Antibody recognition of a CENP-V/GFA domain-containing protein

A tryptophan, flanked by a serine and a threonine on a β-strand, lies at the centre of the site considered here, on a CENP-V/GFA domain-containing protein from Agaricomycetes. The binder is an antibody Fv. All structures, and every judgement that binding rises, falls or holds steady, are computed rather than measured.

Target sequence: MSCTSTSEIYRGGCYCGRISYAVTGKPILSAYCHCTQCQSIKAAVFSHTIHFPGSSFSWTHNAAMDVYHRKPGQDRYRCANCGTVVACYNTESNEWSVYGGQIERDEAGKIKHWELLKPTAHIFYDTRMLDVLDDLGKWDGYENSSNRIS

Starting design: VH: QVQLVESGGGVVRPGRSLRLSCAASGFTFDEYNMNWVRQAPGKGLEWVAYIISGGIDSYYRDSVKGRFTISRDDSKNTLYLQMNSLRTEDTAVYYCARIDFPPPSEYTSSNALDVWGLGTTVTVSS VL: DIVMTQSPLSLSVTPGEPASISCRSSQSLSFSNVKGLLDWYLQKPGHSPQLLIYLASERASGVPDRFSGSGSGTEYTLKISRVEAEDVGVYYCMQALEISRTFGQGTKLEIK

Computed backbone of the complex, before any changes:
């Protein structure tokens, strides 16, 4: 196996394409998050959240950006045209959160570079809306820094 | 003072190469996305290429795809345009231009080309 | 590509009189609470372009208030309330909706 790393570009954005970004490098975290905030903000059973360092993220196009300032240092970005929530920036950690379902897909409709982006765990699992019967660890907080439920 | 200064233009024969440079000063260059825009003699403005912050990704007009490469060196505050296989229709004044994107702690965005360079002339002729 | 069409292509104005330039896009540049991702630029003789108006109606820093932009959808207008000698040049509209920006043909403004 080669020890030489190759940076992949992960392109994502909103449903209508008017907001897009590029991220590169190794994710800090990739997980299925079951917390109640993710459920409410994204209207979803759980969210595939992927965290990157601030230096790894760049906006590609911003034709329709709308920002929700939940509190100082937590900015949530969405498309003002199609309503898609696309990213969150945390100034304390200098991290961007992006969402796996919005990453560029190949011609077969699969998420490009899935092996590099796929989740390693379910996090904040106590507030789950369903039991997920996969082989990923289930944690009551963040992976490797909380209690493993299963 | 926010400033962009292009260089590297000249007169070349078709099929040759040129590399344009754009020196940036007076702002945090590595936080901004950058464009090249050109203007043929007596004609209007035409977008050529776009590169995002960090140089992670780039975009081109169809007529230059595969021949031109936009790049940036953020340590030198410099934008580049490598132009290969030049054609007579590439004859133009080439401008670099900055997109007005907010710093990470702000969300104001106009997507406008708010700062333009002085331009550098490229002439491709037999 | 989004086609941008300007009219008139040439305009001759007596100093102190108003001027108006129209720009039409082949598709809407508006959405939600944004009137348009439409810019206006002025290129004075022998100079590079400069931003005048962005987001259809917002004046760029340092641009005199005699310049104003309006419109939405596919129809946009730049107005100069009182033309001055320094306003001579070519005016371009540009759509900023797509990465592949496109400009109008330009409107040359001259003084009578």
């Amino acid at each position: 196996m080669s020890c030489t790393s190759t940076s992949e570009i992960y392109r994502g954005g909103c449903y209508c394409g008017r907001i897009s970004y590029a991220v590169t490098g190794k994710p800090i975290l990739s997980a299925y998050c079951h917390c109640t905030q993710c459920q409410s903000i994204k209207a979803a059973v759980f969210s595939h959240t992927i965290h990157f360092p601030g230096s790894s993220f760049s906006w590609t196009h911003n034709a329709a950006m709308d920002v929700y300032h939940r509190k100082p240092g937590q900015d949530r970005y969405r498309c003002a045209n199609c309503g898609t929530v696309v990213a969150c920036y945390n100034t304390e950690s200098n991290e961007w959160s992006v969402y796996g379902g919005q990453i560029e897909r190949d011609e077969a409709g699969k998420i490009k570079h899935w092996e590099l982006l796929k989740p390693t765990a379910h996090i904040f699992y106590d507030t789950r809306m369903l039991d997920v019967l996969d082989d990923l660890g289930k944690w009551d907080g963040y992976e490797n820094s909380s209690n493993r439920i299963s | 003072q926010v400033q962009l200064v292009e260089s590297g233009g000249g007169v070349v024969r078709p099929g040759r190469s040129l590399r344009l440079s754009c020196a940036a000063s007076g702002f945090t260059f590595d936080e901004y996305n950058m464009n090249w825009v050109r203007q043929a003699p007596g004609k209007g403005l035409e977008w050529v290429a776009y590169i995002i912050s960090g140089g992670i990704d780039s975009y081109y007009r169809d007529s230059v795809k595969g021949r031109f490469t936009i790049s940036r060196d953020d340590s030198k505050n410099t934008l580049y345009l490598q132009m290969n296989s030049l054609r007579t229709e590439d004859t133009a004044v080439y401008y670099c231009a900055r997109i007005d994107f907010p710093p990470p702690s702000e969300y104001t965005s106009s997507n406008a080309l708010d700062v333009w360079g002085l331009g550098t002339t490229v002439t491709v002729s037999s | 590509d989004i086609v941008m069409t300007q009219s008139p292509l040439s305009l001759s104005v007596t100093p102190g009189e108003p001027a108006s330039i129209s720009c039409r896009s082949s598709q809407s540049l508006s959405f939600s609470n944004v009137k348009g991702l439409l810019d206006w630029y002025l290129q004075k003789p022998g100079h590079s372009p400069q931003l005048l108006i962005y987001l259809a109606s917002e004046r760029a820093s340092g641009v005199p208030d005699r310049f104003s932009g309006s419109g939405s959808g596919t129809e946009y207008t730049l107005k100069i309330s009182r033309v001055e000698a320094e306003d001579v040049g070519v005016y371009y509209c540009m759509q900023a909706l797509e990465i592949s920006r496109t400009f109008g043909q330009g409107t040359k403004l001259e003084i009578k």

Binder residues carry the prefix H: (heavy chain) or L: (light chain), and target residues carry none. Numbering is sequential along each chain and follows no antibody scheme. At the outset, H:N33, H:Y50, L:L97 and H:N111 hydrogen-bond to the backbone of W59, T60, H61 and N62, respectively. Each design is made from and compared with the best so far, called the template.

Design 1. H:Y59T replaces a CDR-H2 tyrosine resting on T60, and L:F31H replaces a CDR-L1 phenylalanine lying against A63, A64, A80 and N81. Binding is evaluated for the pair, which is predicted to hurt it severely. No reliable pose emerges, and neither substitution is kept. Lost hydrophobic packing is a plausible cause, but the two effects cannot be separated.

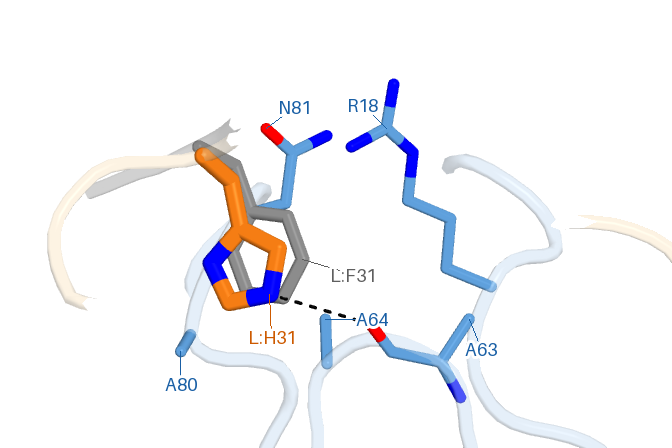
L:F31H beside R18, A63, A64, A80 and N81, with the old side chain gray, the new one orange and target residues blue. Here and below, any dashes link polar atoms that lie close in one sampled model; only those that persist from model to model count as bonds in the text.

Design 2. L:I99V shortens a CDR-L3 isoleucine that touches H61. With this substitution, the modelled hold on the target is essentially unchanged, and the template stays. Valine still reaches H61, suggesting that the extra methyl group matters little, although elsewhere H:I56 parts from the target's I9.

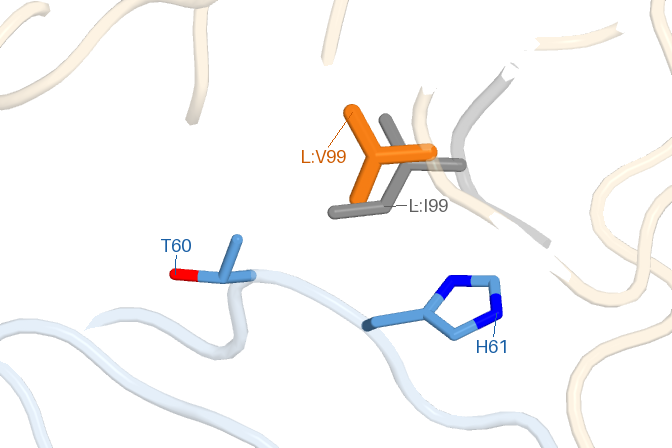
L:I99V beside T60 and H61.

Design 3. The change is L:S32F, at a CDR-L1 serine that hydrogen-bonds to the backbone of A80. The predicted effect is a far looser hold, and serine is retained. The binder cannot be placed with confidence. Phenylalanine lacks the hydroxyl, and its ring may be too bulky so near the target's loop.

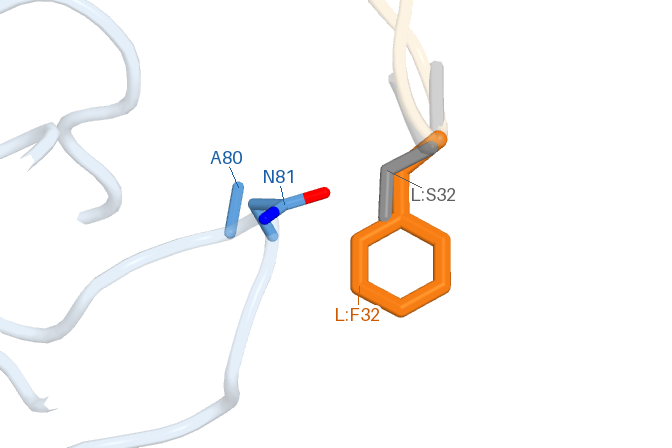
L:S32F beside A80 and N81.

Design 4. H:Y107R replaces a CDR-H3 tyrosine lying against V67 and H69, while L:F31D puts a carboxylate in place of the ring that meets A63, A64, A80 and N81. Should both be adopted, the target is expected to be held more tightly, so this design becomes the template. H:R107 makes no lasting contact, L:D31 touches only N81, L:V34 also reaches N81, and L:S32 loses its bond to A80. These contacts do not readily explain the gain, and neither substitution can be credited alone.

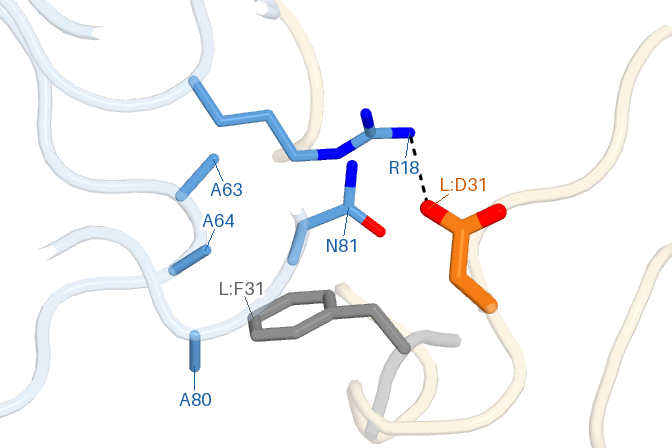
L:F31D beside R18, A63, A64, A80 and N81.

Design 5. H:I52Q alters a CDR-H2 isoleucine seated on S58 and T60. On evaluation, it greatly hurts predicted binding and is discarded. No dependable pose is found. A branched, nonpolar side chain probably covers this face of the strand better than a flexible amide, which is costly to bury without hydrogen-bond partners.

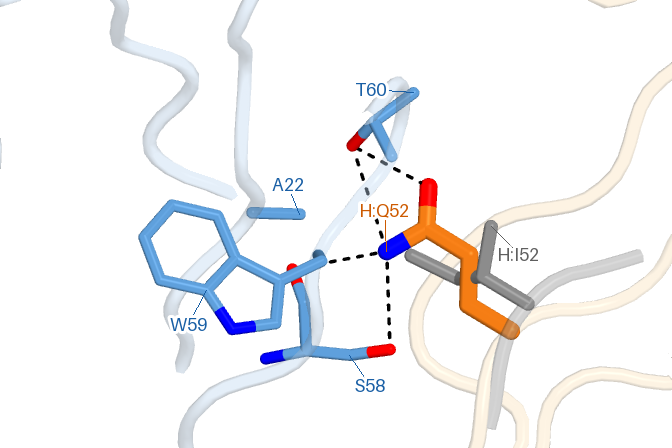
H:I52Q beside A22, S58, W59 and T60.

Design 6. H:P103Y replaces a CDR-H3 proline that has no persistent contact with the target. With tyrosine there, the computed hold loosens, and proline stays. Tyrosine finds no steady partner either, so the cause may be indirect, such as losing proline's restraint on the loop.

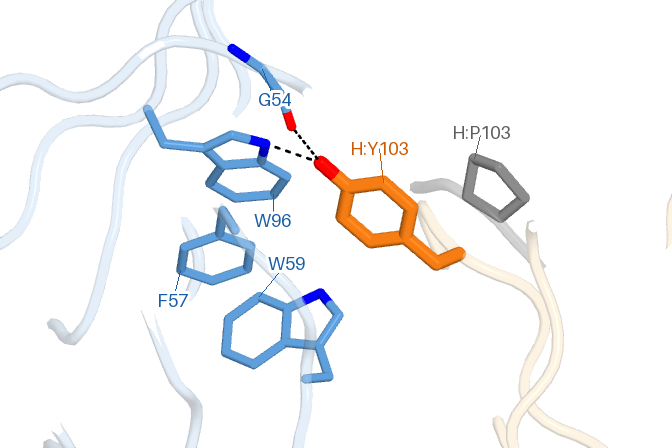
H:P103Y with the target's G54, F57, W59 and W96.

Design 7. The change is H:S53T, at a CDR-H2 serine whose backbone hydrogen-bonds to S58. The predicted effect is a tighter hold, and the substitution joins the template. Threonine keeps the backbone bond and adds a side-chain bond to S58, while H:P102 settles against W59. Its β-branch may help hold the hydroxyl toward the strand.

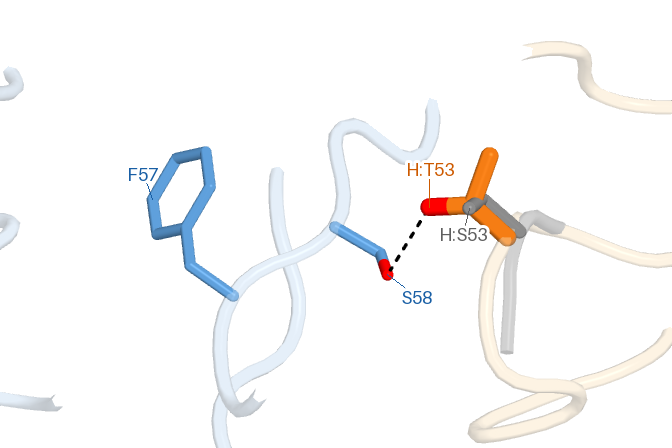
H:S53T beside F57 and S58.

Design 8. H:I99F enlarges a CDR-H3 isoleucine that does not steadily touch the target. Should it be adopted, the target is expected to be held more weakly, so it is set aside. Phenylalanine likewise makes no stable contact, and H:N111 loses its packing against N62, perhaps because the ring reshapes the loop from within.

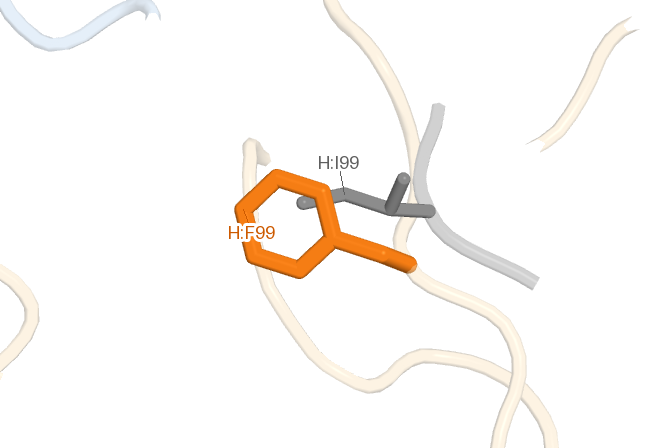
H:I99F, with no target residue near enough to be drawn.

Design 9. L:I99Y places an aromatic ring where the light-chain isoleucine meets H61. Evaluation indicates that it hurts modelled binding, and isoleucine remains. Tyrosine only grazes T60 and H61, and packing is lost between H:F101 and M65, H:N111 and N62, and L:V34 and A80. Since valine is tolerated here, the position seems to suit a compact aliphatic group.

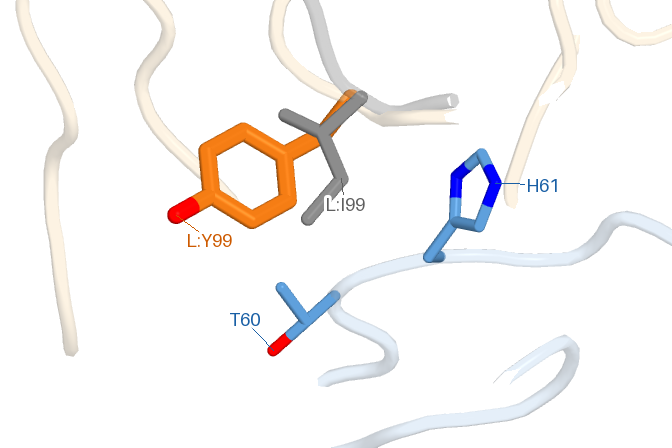
L:I99Y beside T60 and H61.

Design 10. L:D31L replaces the aspartate, which in the current template forms a salt bridge with R18. With leucine, the predicted hold slackens, and aspartate is kept. Leucine lies against R18, A63 and N81, while L:V34 withdraws from A80 and N81. The new packing apparently fails to repay the lost charge pair and neighbouring contacts.

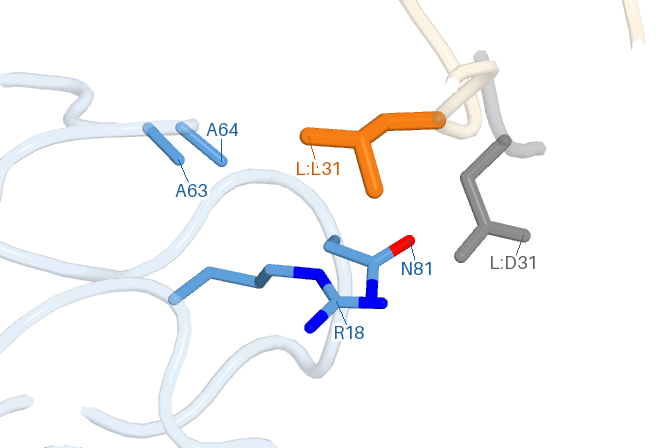
L:D31L beside R18, A63, A64 and N81.

Design 11. The change is H:D57H, at a CDR-H2 aspartate salt-bridged to R11. The computed effect is a much looser hold, so the template stands. No trustworthy pose results. A largely neutral histidine presumably cannot replace the carboxylate as a partner for arginine.

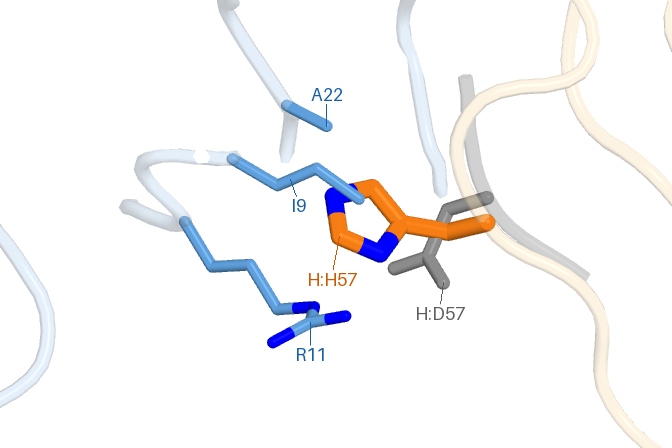
H:D57H, laid onto the template's pose, beside I9, R11 and A22.

Design 12. L:D31F restores the original phenylalanine in place of the aspartate paired with R18. Should it be adopted, the target is predicted to be held about equally tightly, and the template keeps aspartate. The ring spreads over R18, A63, A64, A80 and N81, though L:V34 leaves A80 and N81 and H:N111 loses its packing with N62. Broader coverage than leucine offers may offset the missing salt bridge. The tie also cautions against attributing the gain in design 4 to aspartate alone.

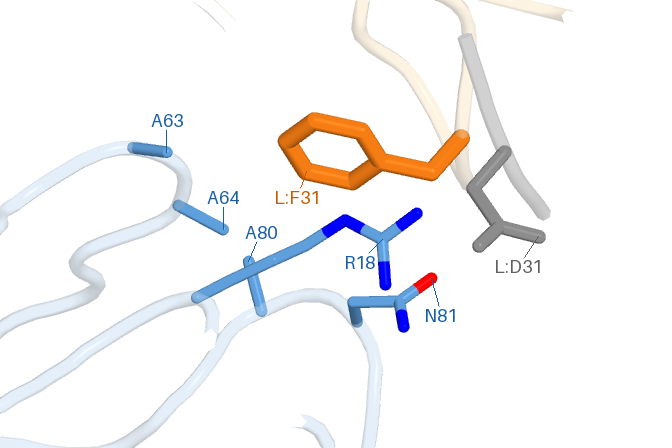
L:D31F beside R18, A63, A64, A80 and N81.

Design 13. H:I52Q, at the isoleucine on S58 and T60, is combined with H:S109A, at a CDR-H3 serine without stable target contact. Binding is evaluated for the pair, which is predicted to hurt it greatly, and both are dropped. The complex has no well-defined pose. Glutamine alone is similarly damaging in design 5 and probably suffices here, leaving the effect of alanine unknown.

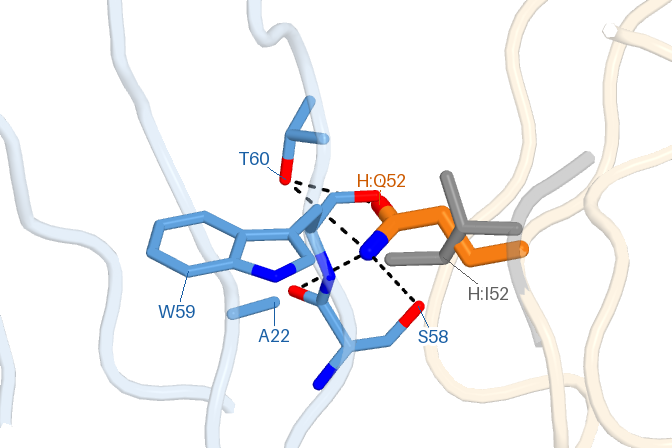
H:I52Q with A22, S58, W59 and T60 around it.

Design 14. H:G54K adds a long side chain at a CDR-H2 glycine that only brushes S58. With lysine, the modelled hold tightens, and the substitution is retained. H:K54 rests against S55 and hydrogen-bonds to the backbone of F57. Nearby, H:I56 gains S56 and F57, and H:D57 gains I9. This wider CDR-H2 footprint appears to outweigh the packing lost by H:F101 with M65, H:P102 with W59, and H:N111 with N62.

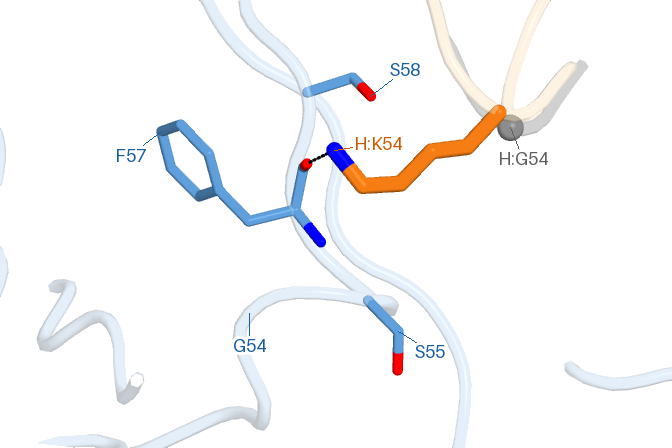
H:G54K beside the target's G54, S55, F57 and S58.

Design 14 is the best overall, carrying H:S53T, H:G54K, H:Y107R and L:F31D. It is predicted to bind far better than the starting design, although its modelled interface is only moderately certain.

Final design: VH: QVQLVESGGGVVRPGRSLRLSCAASGFTFDEYNMNWVRQAPGKGLEWVAYIITKGIDSYYRDSVKGRFTISRDDSKNTLYLQMNSLRTEDTAVYYCARIDFPPPSERTSSNALDVWGLGTTVTVSS VL: DIVMTQSPLSLSVTPGEPASISCRSSQSLSDSNVKGLLDWYLQKPGHSPQLLIYLASERASGVPDRFSGSGSGTEYTLKISRVEAEDVGVYYCMQALEISRTFGQGTKLEIK

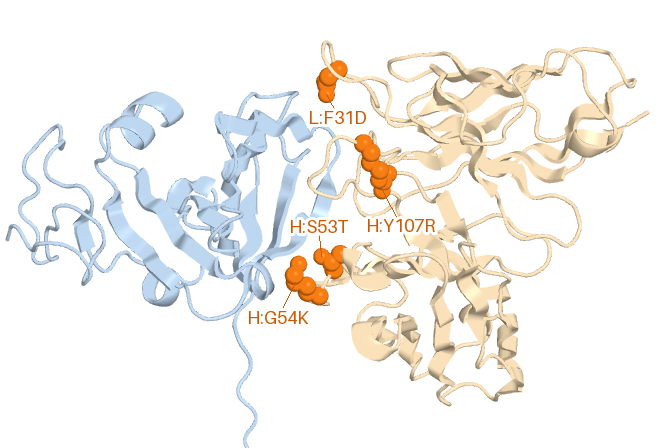
The whole final complex, with the target pale blue, the binder pale orange and side chains that differ from the start as orange spheres.

The predictions favor a binder that follows the target's strand from F57 to N62 with hydrogen bonds. H:N33, H:Y50, H:N111 and L:L97 bond to its backbone, and H:F101 covers W59, H61 and N62, though none of these is varied. The clearest preferences lie in CDR-H2: nonpolar H:I52 over S58 and T60, the hydroxyl of H:T53 toward S58, a long hydrogen-bond donor at H:K54, and acidic H:D57 opposite R11. In the light chain, they favor isoleucine or valine at L:99, and either aspartate or phenylalanine over leucine at L:31. H:R107 is supported only as part of a pair. They disfavor glutamine at H:52, histidine at H:57, H:Y59T combined with L:F31H, and bulky aromatic rings at L:32, L:99, H:99 or H:103, even where the original residue makes no steady contact with the target.